The target was a DUF4325 domain-containing protein from Fusobacterium.

Target sequence: MKIKVFEIIGGQFAVSAEKGKTLYDSIVKNISLGEIPIILDFEGIEMTISTFFNLAYGELFKDYTEEEVEKLVKFENAKEISLSQIKQVKINALKLYRRGVD

Starting binder sequence: SIEDGMTPEELADEIMKMDDAAFYALVAKLYRKLPGNEEVARYVKAFLDADEEAKKNRDYGTAHDFKLYFKEFLKKISKKSEIEDEIIKILRAR

Modelled complex:
Amino acid sequence: MKIKVFEIIGGQFAVSAEKGKTLYDSIVKNISLGEIPIILDFEGIEMTISTFFNLAYGELFKDYTEEEVEKLVKFENAKEISLSQIKQVKINALKLYRRGVD
Amino acid sequence: SIEDGMTPEELADEIMKMDDAAFYALVAKLYRKLPGNEEVARYVKAFLDADEEAKKNRDYGTAHDFKLYFKEFLKKISKKSEIEDEIIKILRAR
């Protein structure tokens, strides 16, 4: 399932926790429907903040392992800055939610 | 010191070297100085909103990322010299 992030958040700026929650809800909905892998297309997104990814992506690690999330969610057309934020958010989420699971 | 006729690359390097408070002050002043520039207004407002949001969520590591985004913005804008000239004025007045 390909999700256009621009359409989900209604613009080019992924700079709020609330927009992050909106994207998260769309991801979980598609998982529940078996519409996987979910491809997040960042075409048209000009700015992201780590807060956005904490909600949109980091929260997934509460319910899924690192390996599962990597199979469920893919990124396309994300800027290097956004990819760096995603990596850090994943590291922090694993420490927070998955400590001692391995 | 900031000098007249900085290249786009020299200007970008100076922005990356700024302390965070100086960078935020520059962005806020740029927004006030160029209110009729749609590209500046759209980007700078989004940046200020993002900074406020990050602070609310205790996301304190965002200034470096914003400087990188600002650098990318300068590379993309069609009226680069107007914005660059205003940035140089702001930096010189410090």

All structures and binding effects described here were predicted by computation, and none was measured.

For binding to the target, Y24V+N57L+D59V+Y69I was predicted to be very harmful compared with the starting design, and no reliable complex emerged. Binder Y69, on helix 4, had packed against target E46, M47 and I81 and hydrogen-bonded to T48 and S82. Binder D59, in the preceding loop, had hydrogen-bonded to target T51, which N57 also touched, while Y24 had no steady contact. Isoleucine and valine side chains cannot make those bonds, a plausible cause, although the four mutations could not be separated.

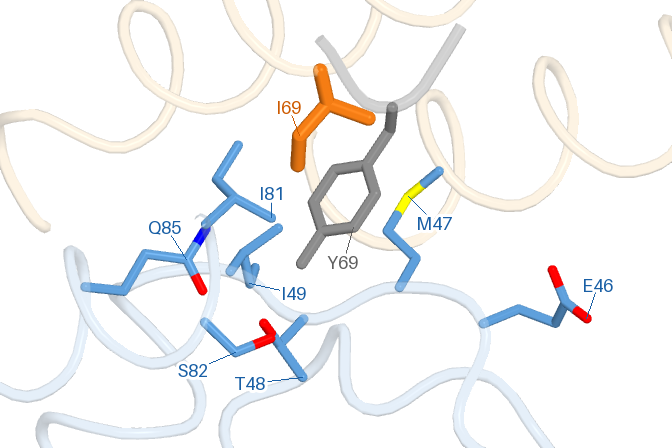
Y69I near target E46, M47, T48, I81 and S82, with the old side chain gray, the new one orange and target residues blue. Here and below, any dashes link polar atoms that lie close in one sampled model; some don't hold up in repeat predictions, and the text doesn't count them.

Per the model, N57Y+D59H+D65T+Y69T probably impaired recognition of the target severely, leaving the binder without a dependable placement. Binder D65, on helix 4, had packed on target I81 and hydrogen-bonded to Q85. Threonine kept a hydroxyl at position 69 but has far less reach than tyrosine, and positions 57 and 59 gained bulky rings where they had met target T51. Polar groups alone were apparently not enough without the original geometry.

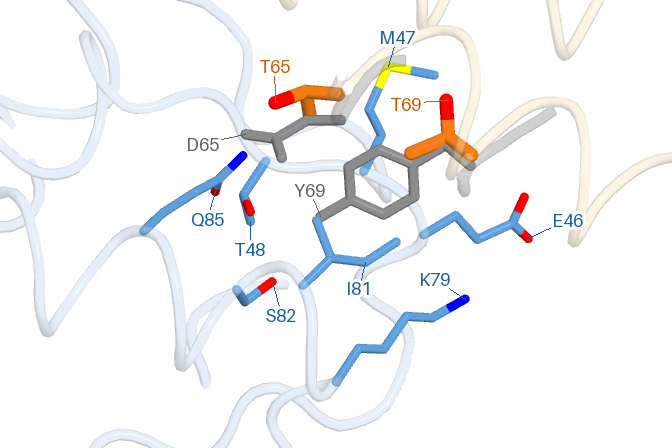
Y69T and D65T, laid onto the earlier design's pose, with target M47, T48, I81, S82 and Q85.

It seemed from the prediction that the E72D variant bound the target about as strongly as the best design so far, and it was not kept. Binder E72, on helix 4, had formed a salt bridge with target K79. Aspartate has the same charge but is one carbon shorter, and it only grazed K79 and I81. The bridge therefore appeared to contribute little.

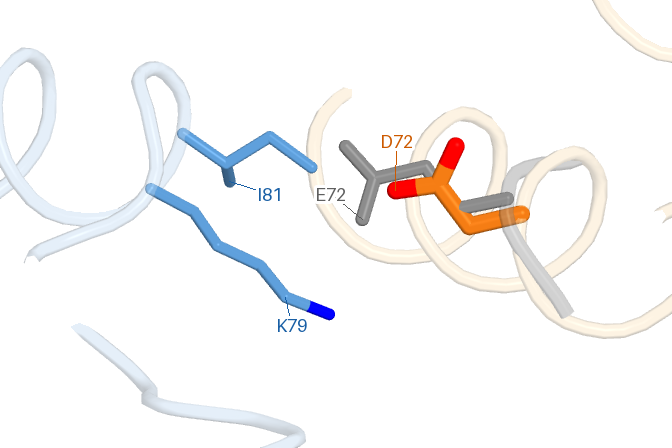
E72D with target K79 and I81.

A quick pass on A50P suggested a large loss of predicted binding, with no trustworthy complex. Binder A50, on helix 3, had rested against the hydrophobic target residues V15 and I49. Proline lacks the backbone NH that a helix needs for its hydrogen bonds, so it may have bent the helix just where it met the target.

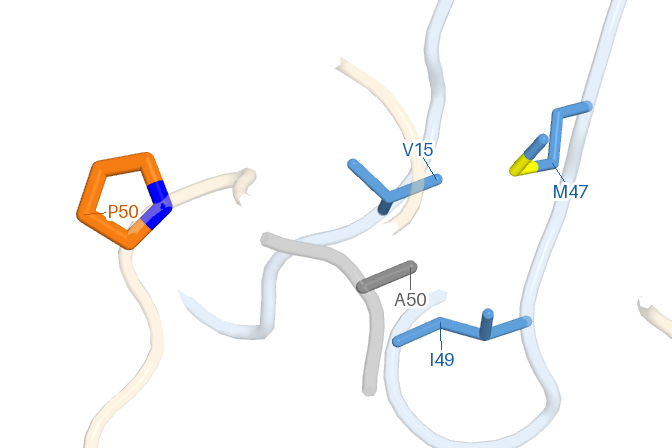
A50P, laid onto the earlier design's pose, with target V15, M47 and I49.

For binding to the target, R42V+E53Q+D59W+D65A was computed to be strongly detrimental, and the docking became uncertain. On binder helix 3, R42 had packed on target F13, while E53 had touched S16 and I49 and hydrogen-bonded to the backbone of A17. The set removed three acidic hydrogen-bonding groups at once and put a large indole in the loop beside target T51. Either change could have contributed.

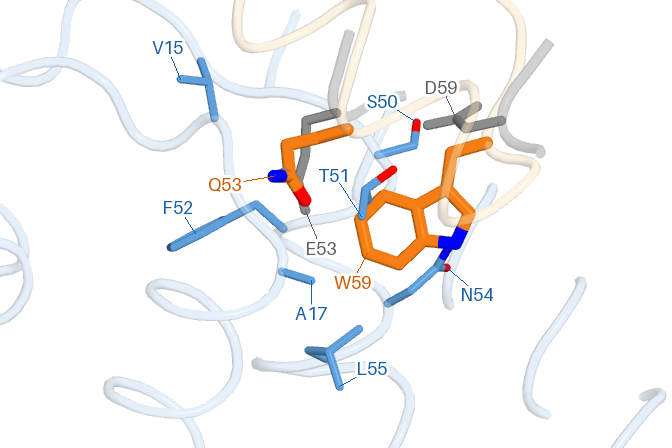
E53Q and D59W, laid onto the earlier design's pose, with target V15, A17, S50 and T51.

Per the model, L68F probably impaired recognition of the target, and the binding mode was no longer well defined. Binder L68, on helix 4, had packed on target I81, as had its neighbors D65 and Y69. Phenylalanine is also hydrophobic, so shape was the likelier problem: a rigid ring may fit poorly among side chains that already share one isoleucine.

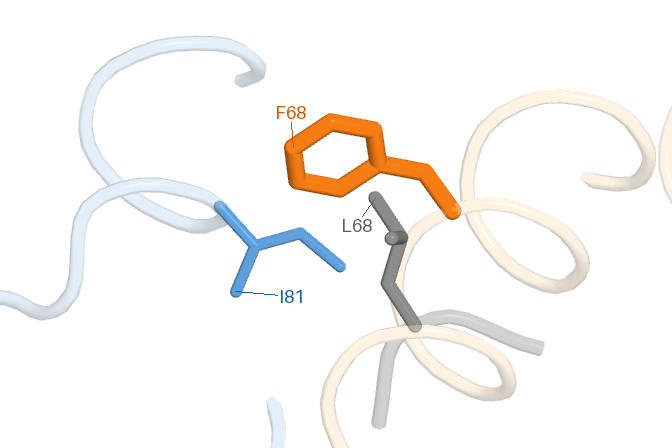
L68F with target I81.

It seemed that the Y43W+D65S+Y69R+E72L variant bound far less strongly in the model than the best design so far, with no convincing arrangement of the two chains. Binder Y43, on helix 3, had packed on target M47, and tryptophan added bulk there. Arginine replaced the ring of Y69 with a flexible, charged chain, and serine shortened the partner of target Q85. These seemed likelier causes than E72L, since weakening that salt bridge had cost little before.

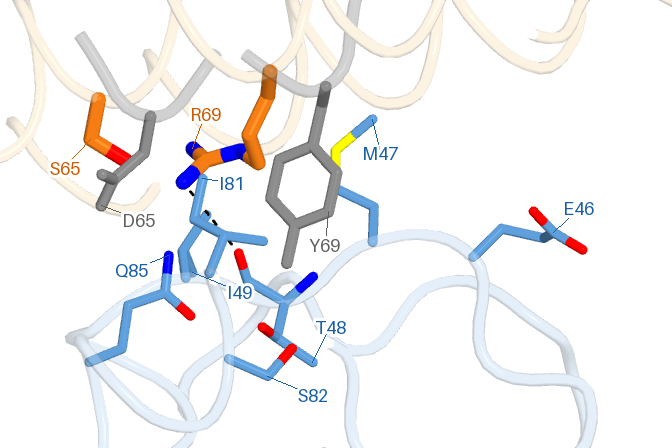
Y69R and D65S with target E46, M47, T48, I81, S82 and Q85.

A quick pass on Y43Q+F66R+Y69H pointed to much weaker predicted binding and gave no credible complex. Binder F66, on helix 4, had packed on target I49, so all three mutations replaced aromatic side chains lying against the hydrophobic M47 and I49 patch. Burying arginine there would probably be costly, and histidine at 69 is too short to put a polar group where the tyrosine hydroxyl had been.

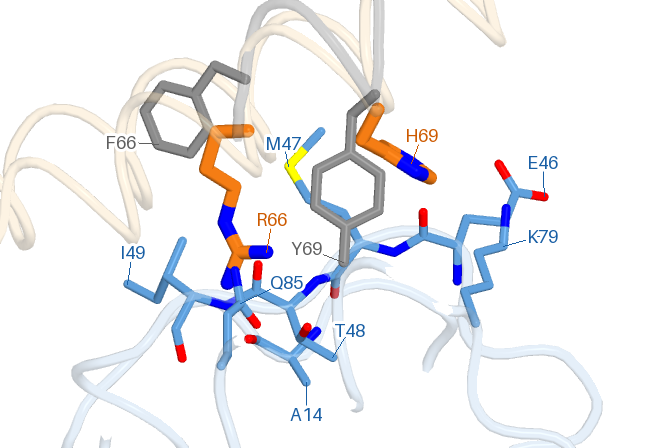
Y69H and F66R, laid onto the earlier design's pose, with target E46, M47, T48 and I49.

For binding to the target, D59E+D65Q+L68F+Y69Q was predicted to be highly damaging, and the binder could not be placed with confidence. The new residues at 59 and 65 could still hydrogen-bond but were longer, which may have spoiled their alignment with target T51 and Q85. Glutamine at 69 gave up the ring against target M47 and I81. The set also contained L68F, already unfavorable alone, so it said little about the other three individually.

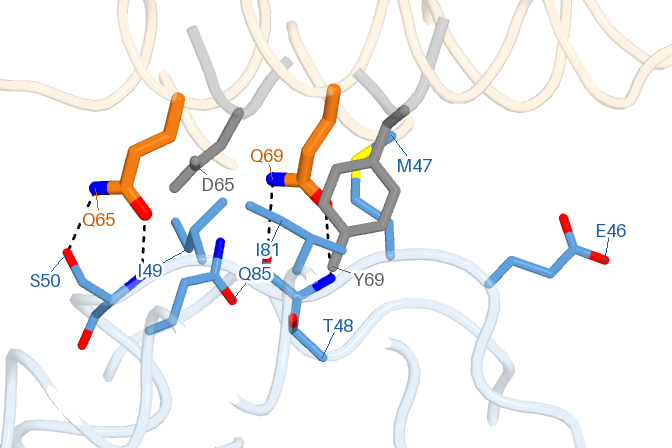
Y69Q and D65Q with target M47, T48, I81 and Q85.

Per the model, R32E+E39R+K55Q+F73S probably impaired recognition greatly, and no reliable docking remained. None of these binder residues had been in steady contact with the target, so the contacts did not explain the result. Replacing a large hydrophobic residue on helix 4 with serine, or reversing charges on helices 2 and 3, might have disturbed the binder's own fold.

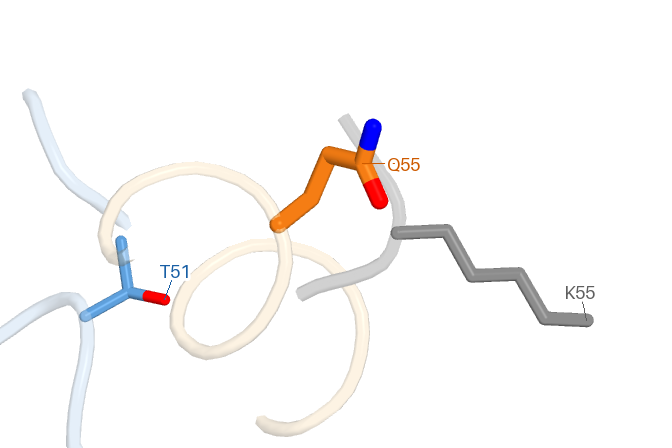
K55Q, laid onto the earlier design's pose, with target T51.

It seemed that the Y43S+A46G+A54S variant bound less strongly than the best design so far, in a prediction that left its position uncertain. All three sites were on binder helix 3, where Y43 had covered target M47, A46 had packed on F13, and A54 had just brushed I49 and T51. Each mutation reduced hydrophobic character, and glycine also tends to loosen helices, so the helix may have offered a poorer packing surface.

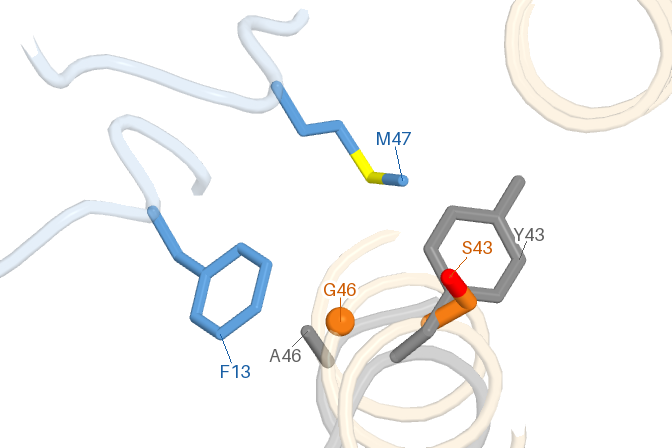
A46G and Y43S with target F13 and M47.

A quick pass on A46V+D59A+L68I suggested that it hurt predicted binding, again without a dependable complex. Valine and isoleucine branch close to the backbone, which suits helices less well and may have changed the fit against target F13 and I81. Alanine at binder position 59 removed the carboxylate that had bonded to target T51. No one of these could be singled out.

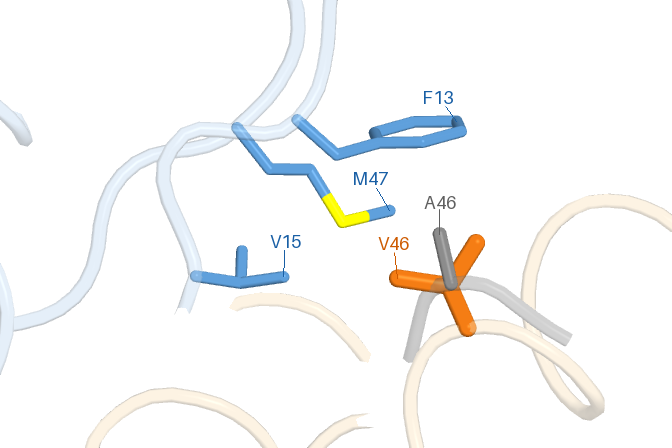
A46V with target F13, V15 and M47.

For binding to the target, A46E was computed to be very harmful, and the complex lost its defined geometry. The methyl group of binder A46 had sat against the ring of target F13, whereas glutamate is long and charged. A snug, nonpolar site would explain this. It would also fit the losses in the designs carrying glycine or valine here, although those had other mutations.

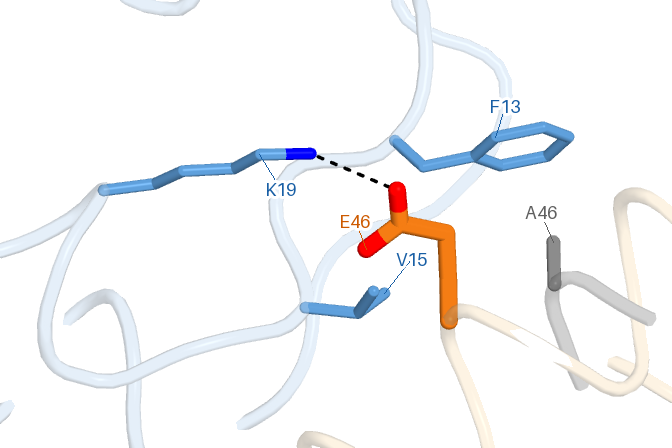
A46E with target F13, V15 and K19.

Per the model, E72Q probably left recognition of the target intact, and it was not carried forward. Glutamine kept the length of binder E72 but removed its charge, and the salt bridge to target K79 gave way to faint contact with K79 and I81. Together with E72D, this suggested that the ion pair was dispensable, as pairs exposed to water often are.

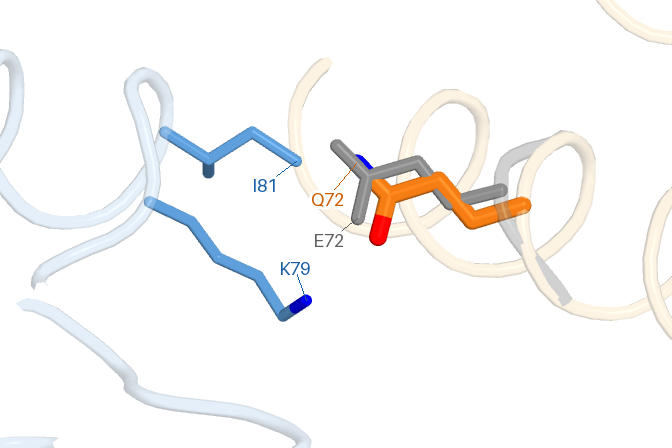
E72Q with target K79 and I81.

It seemed that the Y43D+L68H+Y69Q variant had far lower predicted affinity than the best design so far, with no trustworthy binding mode. The mutations put a charge where the binder had met target M47 and more polar side chains where it had met I81. Every replacement of binder Y69 had now accompanied a large loss. That pointed to an important role, but the tyrosine had never been changed alone.

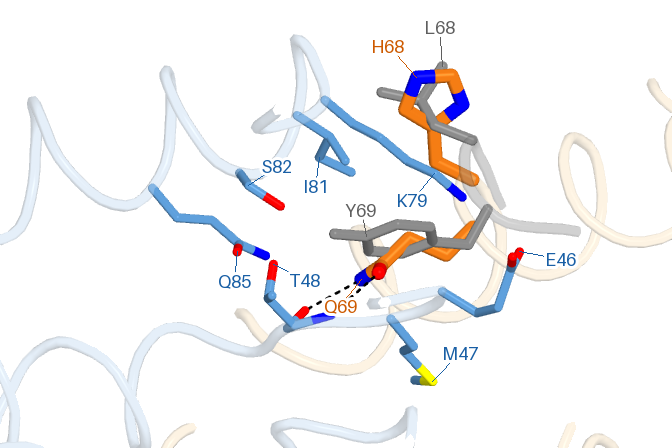
Y69Q and L68H with target E46, M47, T48, I81 and S82.

A quick pass on Y43H looked neutral for predicted binding, so the starting design stayed in place. Binder Y43 had packed on target M47. The histidine lay against target F13 instead, while binder F47, one helical turn along, took up packing on M47. That compensation may explain why the smaller ring was tolerated.

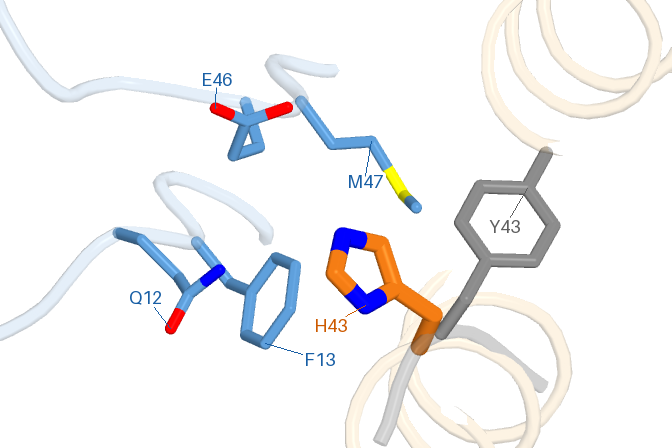
Y43H with target Q12, F13, E46 and M47.

For binding to the target, F47L was predicted to be beneficial, and it became the best design so far. In the starting design, binder F47 on helix 3 had made only marginal contact with target M47. Leucine packed against it properly, and binder D59 gained packing on target T51. The smaller, more adaptable side chain may have fitted the methionine better and let the binder settle closer.

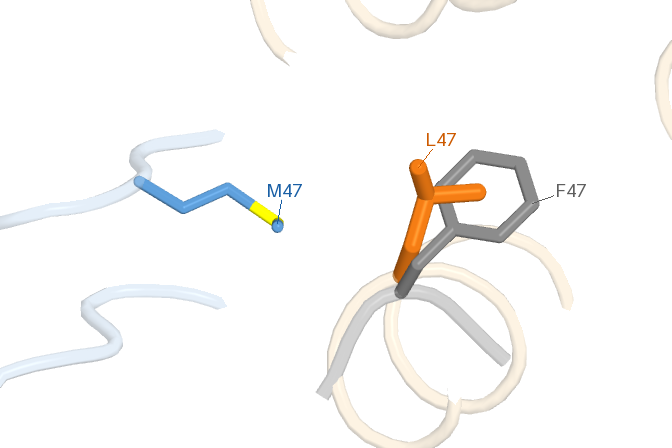
Binder mutation F47L with target M47.

Per the model, adding D51E+R58K+F66L to the F47L design probably enhanced recognition of the target, and all three mutations were kept. Binder position 66 shifted its packing from target I49 to M47, and binder T62 took up contact with I49. Binder D59 lost its packing on target S50 and T51. Positions 51 and 58 kept their charges and had no steady target contact before or after. F66L was thus the likeliest contributor, perhaps by improving the hydrophobic fit, but it was not tested alone.

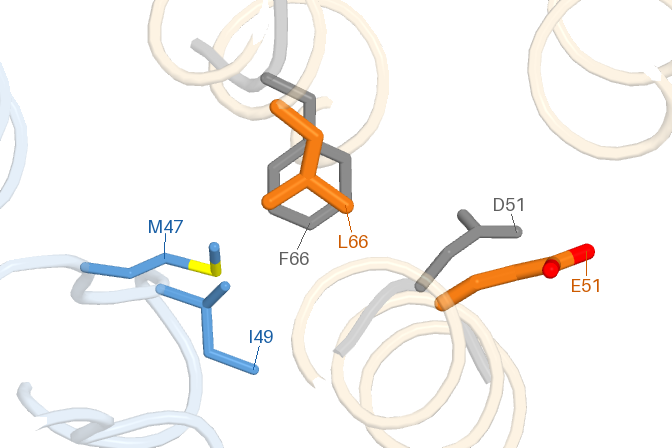
Binder mutations F66L and D51E with target M47 and I49.

It seemed that the A25S+L34F+E52K+T62V variant bound more strongly in the model than the best design so far, and it was carried forward. Binder T62, on helix 4, had packed on target I49, whereas the valine only skimmed S50. Binder D59 gained a hydrogen bond to target S50 and regained packing on T51, and binder E53 traded contact with target I49 for V15. The other three sites had no steady target contact in either form. The gain may have come from a subtle reseating of the binder, but the contacts did not show which mutation was responsible.

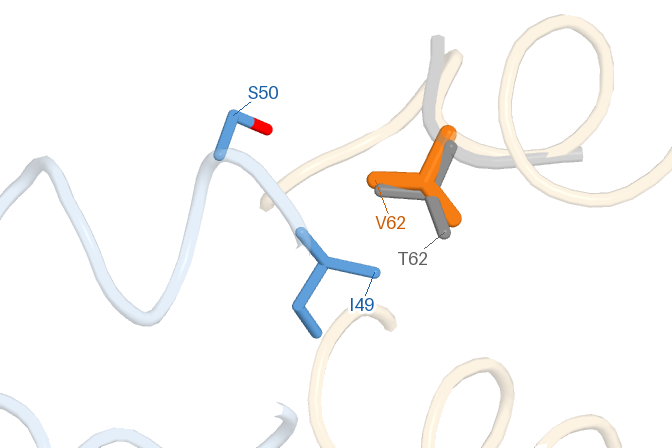
T62V with target I49 and S50.

The best design overall carried A25S+L34F+F47L+D51E+E52K+R58K+T62V+F66L. It was predicted to bind far better than the starting design, with a confidently modelled interface.

Final binder sequence: SIEDGMTPEELADEIMKMDDAAFYSLVAKLYRKFPGNEEVARYVKALLDAEKEAKKNKDYGVAHDLKLYFKEFLKKISKKSEIEDEIIKILRAR

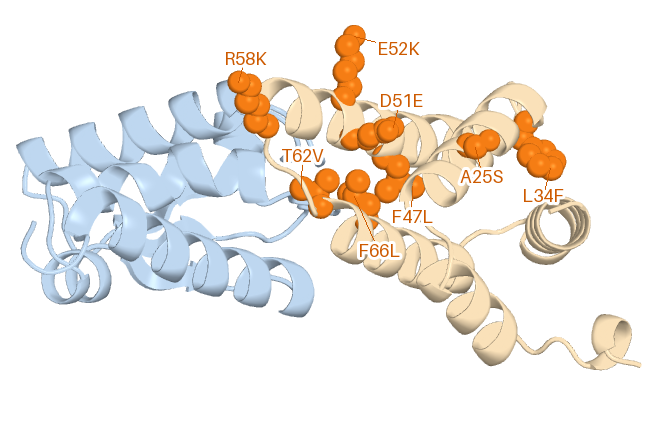
The whole final complex, with the target pale blue, the binder pale orange and the side chains that differ from the start as orange spheres.

The predictions favored a binder that covered target F13, V15, M47, I49 and I81 with closely fitting nonpolar side chains. On binder helix 3, that meant alanine at 46 and 50, leucine at 47 and a ring at 43, either tyrosine or histidine. On helix 4, it meant leucine at 66 and 68, plus Y69, whose ring packed on target E46, M47 and I81 while the residue hydrogen-bonded to T48 and S82.

Around this patch, the favored design kept binder E53 bonded to the backbone of target A17, N57 against T51, D59 bonded to S50 and T51, and D65 bonded to Q85. These residues and Y69 were only ever changed in groups, so their individual importance remained an inference. Binder K76 formed a salt bridge with target E46 in the final model, while the charge at binder position 72 appeared optional.

The predictions argued most directly against glutamate at binder position 46, proline at 50 and phenylalanine at 68. They also disfavored replacing several hydrogen-bonding residues at once or making the hydrophobic face polar, and even mutations away from the target could be costly. The modelled gains came from keeping the hydrogen-bonding residues and adjusting the packing around them, most clearly with leucine against target M47.